# Interface mutations in a minibinder against validoxylamine A 7'-phosphate phosphatase

The starting design is a 69-residue minibinder that lays its second strand along a strand of its target, validoxylamine A 7'-phosphate phosphatase from Streptomyces hygroscopicus subsp. limoneus. All structures and changes in binding described here are computed predictions, not measurements.

Target sequence: MYKVALFDLDGTLINSEHKNREAWARLFRRHGVPYDDSVLRSFTGRPAKEAMADHVASFAGHSVDELCAEVAAYAALPDMPAAVTVDGAMELLHQLQQMRVPLGVVTSGPRDYAESALTTLGALQLLDVLITADDVSRGKPDPEGYSTACSALNVEPSQAIVFEDAPAGILAAKRAGIFCVGLTTTHDAEALAEADVLLKDLTEVRWPHIGPS

Starting design: MPLRVVVRFRDPDDGEIRTIAFYRNRARSAAETRELVRRVMAKNGARLSDVVVEGDDPAEAAEFHRRLG

This is the structural model for those sequences.
């Protein structure tokens, strides 16, 4: 029986696609580069630097790294569209808190962003621990973040379960020795093949019985 | 903002400064949260002065910090 639930943030608890699309649109507008919905959707579900590399020639001598840093700054602006919860996220967090299951979030995002997003959703007070990019030496797919969360919550990896939406996060969880539920919120099932179980979103979670019967 | 407890320590294996943030989960007593924090402090050689406690109620934060010691 799993004693601890660990969650990724973006794509797992929150859907930040609308915000991300607006941040990319702002980048294109700021540089005078024409774009349409097809161009903006080309960034969905891909590492930002890989997607930006497909378009960098249109950005007059700017590097992929510079443009990705610029869009990240736009995504942090207060006038961006609000992120929304992934279906089932808040219901599951409330259920697990009521069952006294310790909750952690392990994110590739910085602390300021993660705390702001979790506060806006009303989720921050449901957590016991938050591990961010600022708290680790190596990011996903390195297992450090998930291993640190298990240590902080005083559990063995075999007693924890991870919810993730991205290949790098799934690899991080598996390398930490943790059972991993993949969510097809961002990537299709093929990309998430390393997960132990695949679900559409958090509405399909049947705690404590995870996975096919 | 829930009560936030940040433990700052130097990792003995690589010398890097790390932090771990705990939040007072409503389902847990303050004493239960302090026990988790103390375990992390002991494991990593963090002292009370390496811990910052913040929240909407400064008196609650101060009491939480005092009881860690």
């Amino acid at each position: 029986m799993y004693k601890v639930a660990l969650f990724d943030l973006d794509g797992t608890l929150i859907n930040s696609e609308h915000k991300n699309r607006e941040a990319w649109a702002r980048l294109f507008r700021r540089h005078g580069v024409p774009y349409d919905d097809s161009v903006l959707r080309s960034f969905t579900g891909r590492p930002a630097k890989e997607a930006m590399a497909d378009h960098v020639a249109s950005f007059a001598g700017h590097s992929v790294d510079e443009l990705c840093a610029e869009v990240a700054a736009y995504a942090a602006l207060p006038d961006m569209p609000a992120a929304v919860t992934v279906d089932g996220a808040m219901e599951l967090l409330h259920q697990l808190q009521q069952m006294r299951v310790p909750l952690g979030v392990v994110t590739s995002g910085p602390r300021d962003y993660a705390e702001s997003a979790l506060t806006t959703l009303g989720a921050l007070q449901l957590l016991d621990v938050l591990i961010t990019a600022d708290d680790v030496s190596r990011g996903k797919p390195d297992p450090e973040g998930y291993s640190t969360a298990c240590s902080a919550l005083n559990v063995e990896p075999s007693q924890a379960i991870v919810f993730e939406d991205a290949p790098a996060g799934i690899l991080a969880a598996k390398r930490a020795g943790i059972f991993c539920v993949g969510l097809t919120t961002t990537h299709d099932a093929e990309a998430l093949a390393e997960a132990d179980v695949l679900l559409k979103d958090l509405t399909e979670v049947r705690w404590p019985h995870i996975g096919p019967s | 903002m829930p009560l936030r407890v940040v433990v700052r320590f130097r990792d003995p294996d690589d010398g890097e400064i790390r932090t771990i943030a705990f939040y007072r989960n409503r389902a847990r007593s303050a004493a239960e949260t302090r026990e988790l924090v103390r375990r992390v402090m002991a494991k990593n050689g963090a002292r009370l002065s390496d811990v910052v406690v913040e929240g909407d109620d400064p008196a609650e934060a101060a009491e939480f910090h005092r009881r860690l010691g």

Binder residues A21 and Y23 form backbone hydrogen bonds with target L130 and D128. The binder loop that follows, from N25 to R28, meets target Q97, R100, L126 and D128, and the binder's first helix rests against target S151 to N154. Salt bridges join binder R4, R18, R28 and E32 to target E115, E144, D128 and R100, respectively.

Mutations are always in the binder. Each mutant is made from, and compared with, the best design so far, called the baseline.

## The strands and the adjoining loop

The first mutant combines R to N at position 4 with T to H at position 19. R4 forms a salt bridge with target E115, and T19 hydrogen-bonds to target D135. Predicted binding is greatly reduced, and the starting design remains the baseline. The mutant cannot be placed reliably on the target. Losing a charge pair or crowding the strand edge could be responsible, but neither mutation is tested alone.

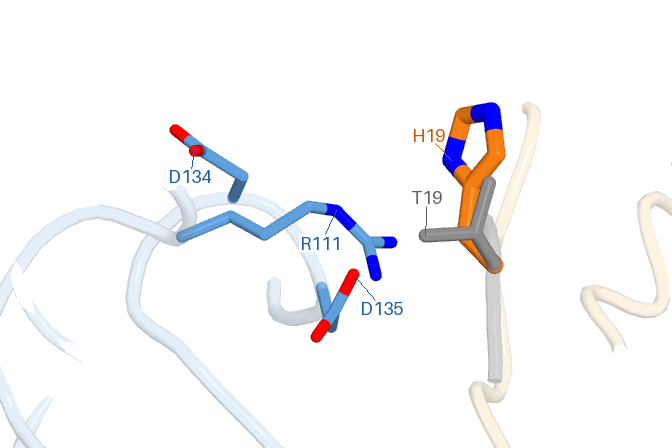
T to H at position 19, with the old side chain in gray, the new one in orange, and target R111, D134 and D135 in blue. Only one of the repeated predictions is pictured each time, with dashes for its possible hydrogen bonds; some don't hold up in repeat predictions, and the text doesn't count them.

N to Y at position 25 replaces a loop residue that lies against target L126 and hydrogen-bonds to target D128. The mutant is expected to be a far weaker binder and is set aside. No dependable bound arrangement emerges, possibly because an aromatic ring is too large for the space the asparagine occupies.

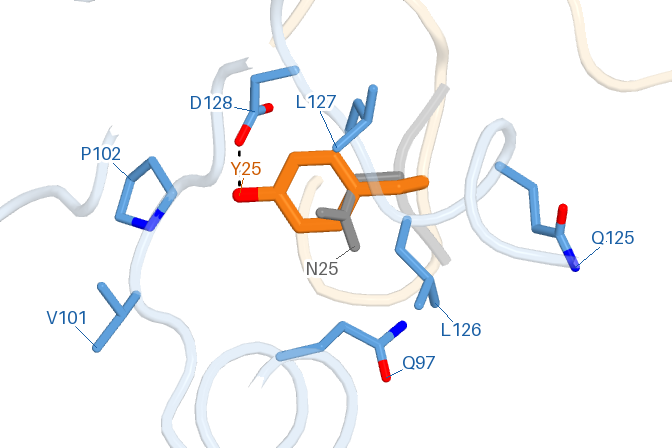
N to Y at position 25, among target Q97, V101, P102 and Q125 to D128.

## The helix and the loop backbone

V to F at position 40 enlarges a helix residue that touches target A152. Predicted binding is improved, and F40 enters the baseline. The ring meets the same alanine and probably covers this nonpolar spot more fully. Contacts also shift elsewhere: binder R26 gains a backbone hydrogen bond with target Q125, binder I20 trades target T148 for V129, and binder R39 leaves target N154. Some of the benefit may therefore come from a small change in how the binder sits.

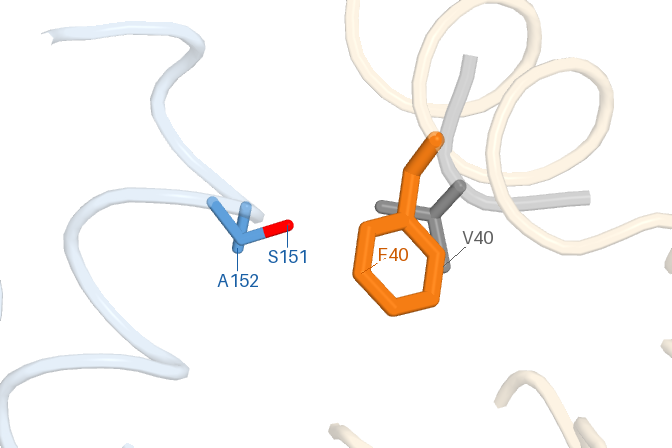
V to F at position 40, beside target S151 and A152.

The next mutant pairs T to P at position 19 with R to E at position 26. In the baseline, T19 hydrogen-bonds to target R111 and D135, while R26 rests on target Q125 and pairs with its backbone. Predicted affinity is lower, and neither mutation is kept. E26 preserves both interactions with Q125, whereas P19 contacts R111 but loses the bond to D135. Proline has neither a hydroxyl nor a backbone NH and suits strands poorly, which makes it the likelier cause, although the charge reversal may contribute.

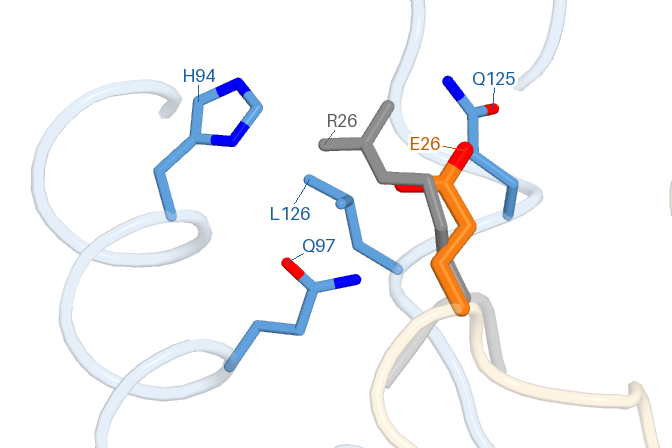
R to E at position 26, near target H94, Q97, Q125 and L126.

R to P at position 26 is then combined with F to I at position 40, altering the residues that contact target Q125 and A152, respectively. Predicted binding is essentially unchanged, so the baseline stands. P26 loses the backbone bond and only grazes target Q97 and Q125, while I40 still reaches A152. Isoleucine appears to be an adequate nonpolar substitute in this combination.

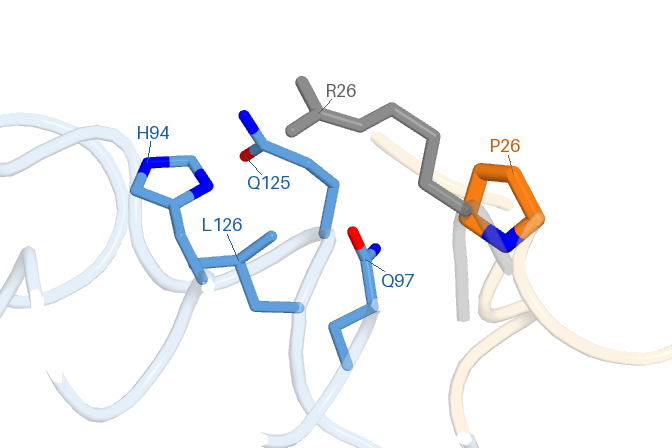
R to P at position 26, with target H94, Q97, Q125 and L126.

Made alone, R to P at position 26 replaces the backbone partner of target Q125 while leaving F40 in place. The mutation is predicted to weaken binding slightly and is not retained. The backbone bond again disappears, and neighboring binder N25 loses its contact with target L127 and its hydrogen bond to target D128. The rigid proline may disturb the fit of the loop a little.

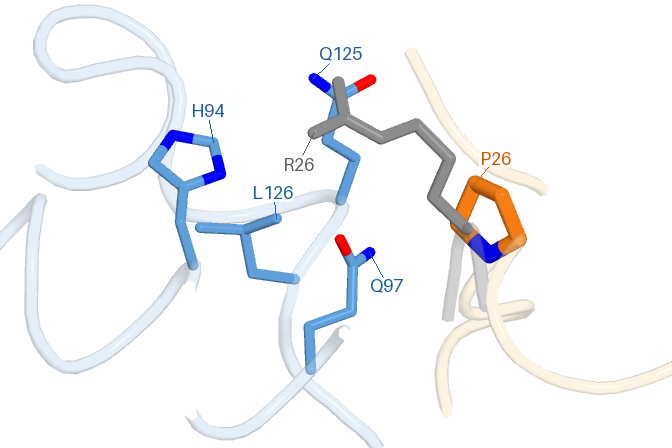
The single mutation R to P at position 26, beside target H94, Q97, Q125 and L126.

K to A at position 43 shortens a helix residue that hydrogen-bonds to target N154 and to the backbone of target S151. This is predicted to be harmful, and K43 stays. Alanine makes no lasting contact with the target. The lysine's reach and amino group probably matter here, since the end of a target helix offers carbonyl oxygens to a positively charged donor.

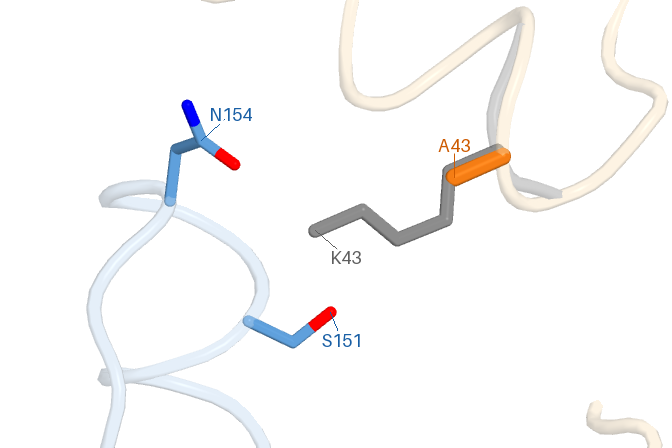
K to A at position 43, opposite target S151 and N154.

## The strand face and its borders

I to A at position 20 trims a side chain on the pairing strand that presses against target V129 and I131. Predicted affinity is higher, and A20 is carried forward. The alanine itself only brushes the target, but binder T19 gains a backbone hydrogen bond with target D135, and binder F22 now reaches target V129. A smaller side chain plausibly lets the strand settle closer, outweighing its own lost packing and the loss of a hydrogen bond from binder R18 to target S137.

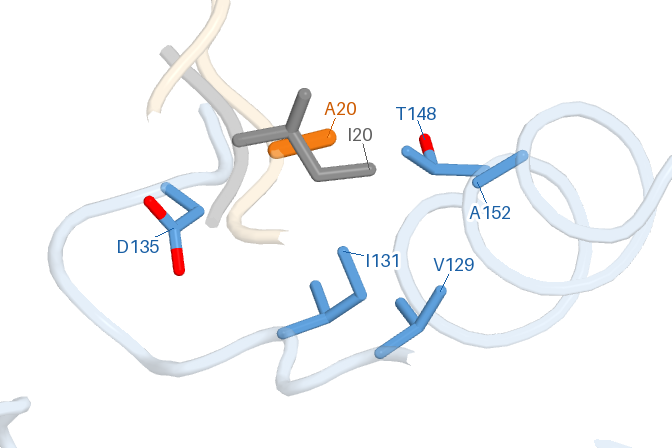
I to A at position 20, facing target V129, I131, D135, T148 and A152.

Another mutant joins D to Y at position 11 with N to S at position 25. D11 has no persistent target contact, while N25 touches target L126 to D128 and hydrogen-bonds to D128 and the L126 backbone. The pair is predicted to be slightly helpful, and both mutations join the baseline. Y11 lies against target E144 and hydrogen-bonds to target T148. S25 keeps the bond to L126 and still touches D128, though without a hydrogen bond. The added tyrosine contacts could explain the gain, but the two effects cannot be separated.

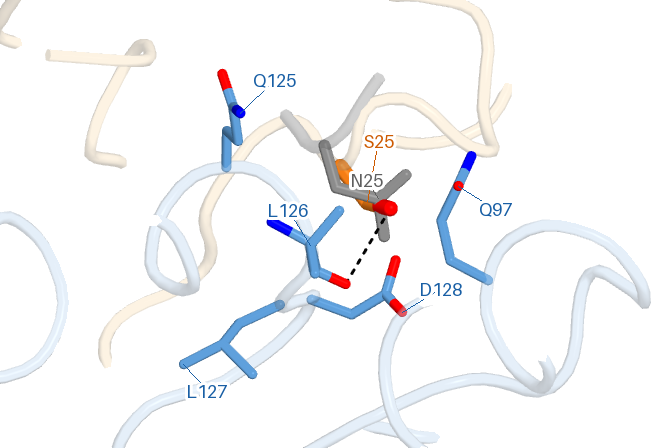
N to S at position 25, next to target Q97 and Q125 to D128.

A to G at position 27 removes the methyl group from a loop residue that touches target Q97 and bonds through its backbone to target R100. Predicted affinity is about the same, and the baseline keeps A27. Glycine gives up the Q97 contact but holds the bond to R100, suggesting that the methyl contributes little.

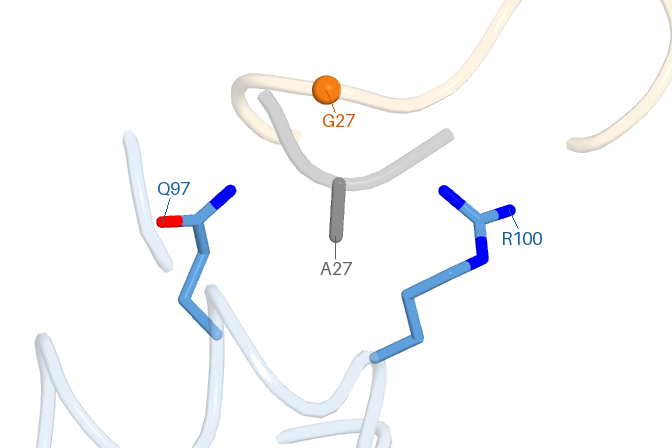
A to G at position 27, with target Q97 and R100.

F to S at position 9 alters a first-strand residue that makes only glancing contact with target T148. Predicted binding is reduced, and the mutation is dropped. Serine has no stable target contact. Elsewhere, binder D14 loses a salt bridge with target R138, and binder T19 loses a hydrogen bond to target D135. Direct contacts at position 9 do not explain the result; the phenylalanine may instead support the binder's fold and so position its neighbors.

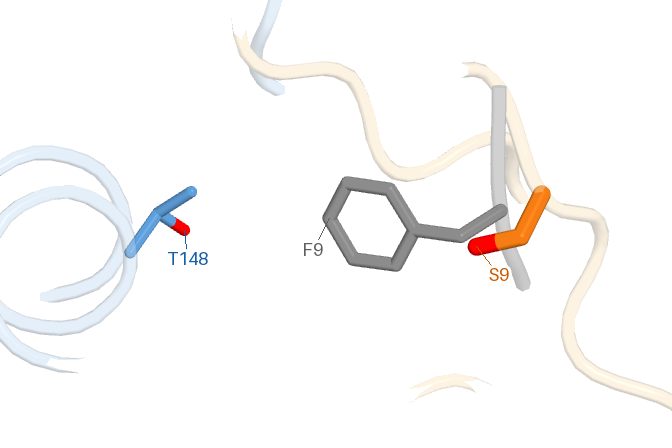
F to S at position 9, near target T148.

A to M at position 21 lengthens the side chain of a residue whose backbone pairs with target L130. The mutation is predicted to be harmless but brings no clear gain, so A21 remains. Methionine keeps the pairing and adds contacts with target R111 and L130, while binder T19 loses its backbone bond with target D135. These changes may offset each other.

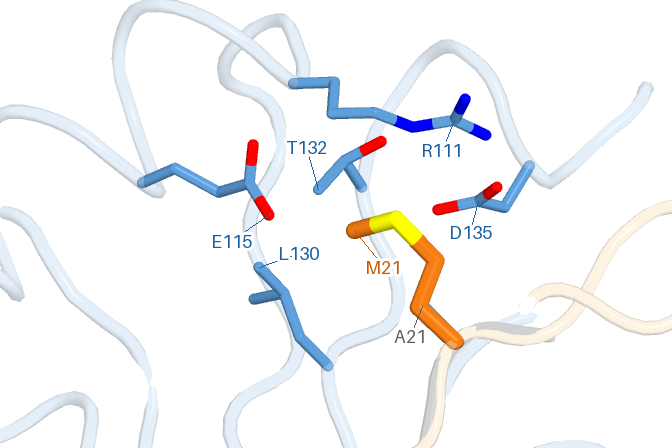
A to M at position 21, among target R111, E115, L130, T132 and D135.

## Contacts around target E115 and D128

R to P at position 26 is made again in the present baseline, where R26 still lies against target Q125 and bonds to its backbone. Predicted binding is about level, and R26 is retained. Proline loses the Q125 bond but now rests on target Q97, while binder P2 picks up contact with Q125. Such compensation may be why proline costs little or nothing here, depending on the surrounding sequence.

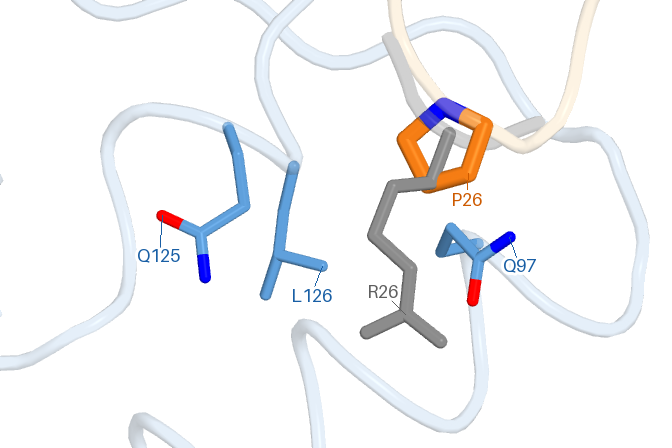
R to P at position 26, alongside target Q97, Q125 and L126.

Y to R at position 23 replaces a residue that contacts target E115, L124 and L130, hydrogen-bonds to E115, and pairs with the backbone of target D128. Predicted affinity is far lower, and the baseline is kept. The mutant's position on the target is too uncertain for new contacts to be assigned. Arginine could in principle pair with E115, but it probably cannot replace an aromatic ring against the two leucines.

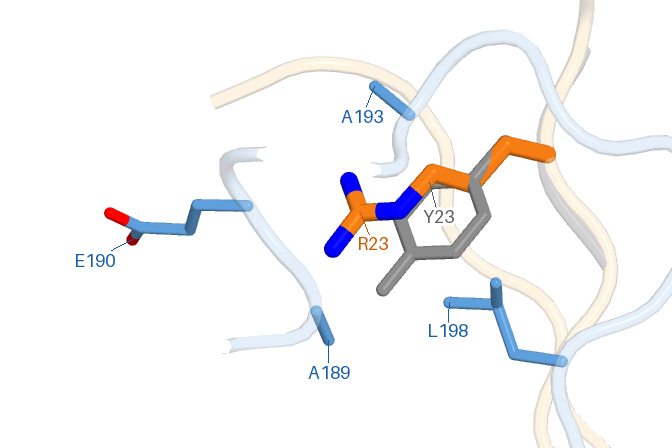
Y to R at position 23, with the old binder superimposed on the new pose and target A189, E190, A193 and L198 drawn.

R to K at position 4 is combined with L to S at position 36. R4 lies against target E115 and forms a salt bridge with it, and L36 touches target L153. The mutant is expected to bind about as well as the baseline and is not adopted. K4 maintains the salt bridge, while S36 makes no sustained target contact. Either positive residue seems to serve at position 4, and the leucine contact appears dispensable in this pairing.

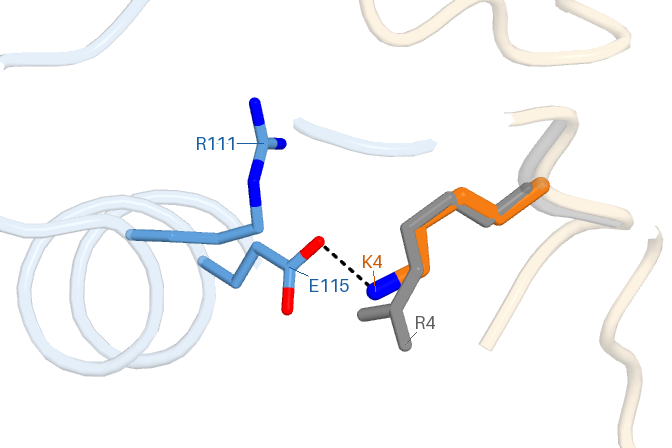
R to K at position 4, beside target R111 and E115.

S to I at position 25 changes the residue that hydrogen-bonds to the backbone of target L126 and touches target D128. This is predicted to weaken binding severely, and S25 stays. The model finds no reliable placement for the mutant. Together with the tyrosine result, this suggests a tight site that accepts compact polar side chains, such as asparagine and serine, and excludes bulky, largely nonpolar ones.

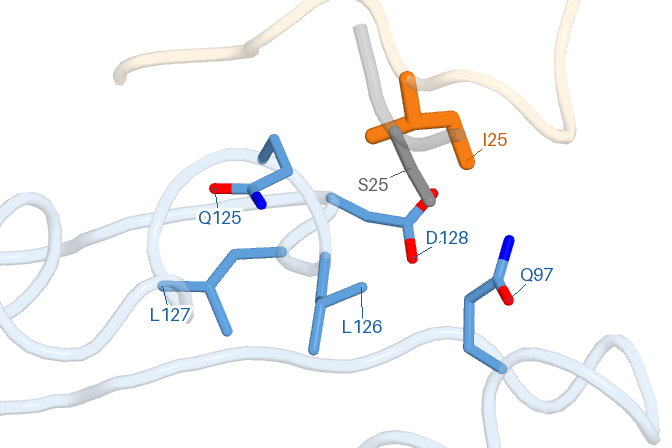
S to I at position 25, with target Q97 and Q125 to D128.

## The whole interface

The best design carries D to Y at position 11, I to A at position 20, N to S at position 25 and V to F at position 40. It is expected to be a much stronger binder than the starting design, and its interface is modelled with confidence.

Final design: MPLRVVVRFRYPDDGEIRTAAFYRSRARSAAETRELVRRFMAKNGARLSDVVVEGDDPAEAAEFHRRLG

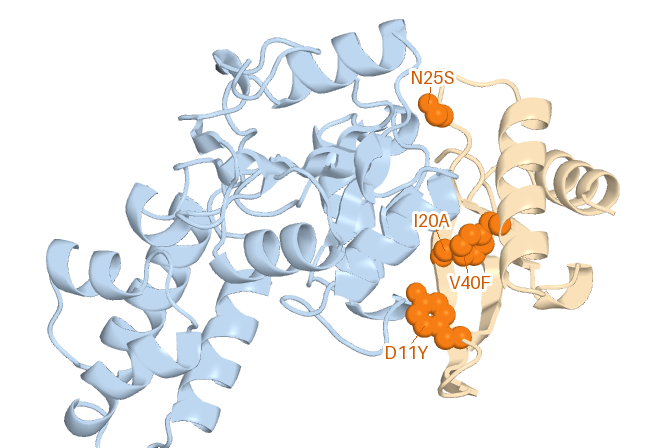
The final complex, with the target in pale blue, the binder in pale orange, and side chains that differ from the start as orange spheres.

The predictions favor a binder whose strand pairs closely with the target, through backbone bonds from binder positions 19, 21 and 23 to target D135, L130 and D128. Along this strand they favor threonine at 19, a small residue at 20, and tyrosine at 23 to cover target L124 and L130 while bonding to target E115. Loop position 25 is best kept compact and polar. On the binder helix, they favor a nonpolar residue larger than valine at 40, over target A152, and lysine at 43 to reach target S151 and N154. On the first strand, phenylalanine is preferred at 9, while a positive charge at 4 and tyrosine at 11 are supported only by paired mutations.

Binder positions 21, 26, 27 and probably 36 allow some variation. The predictions argue against bulky residues at 25, arginine at 23, and shortening F9 or K43. Less certainly, they also argue against histidine or proline at 19 and against removing the charge that faces target E115.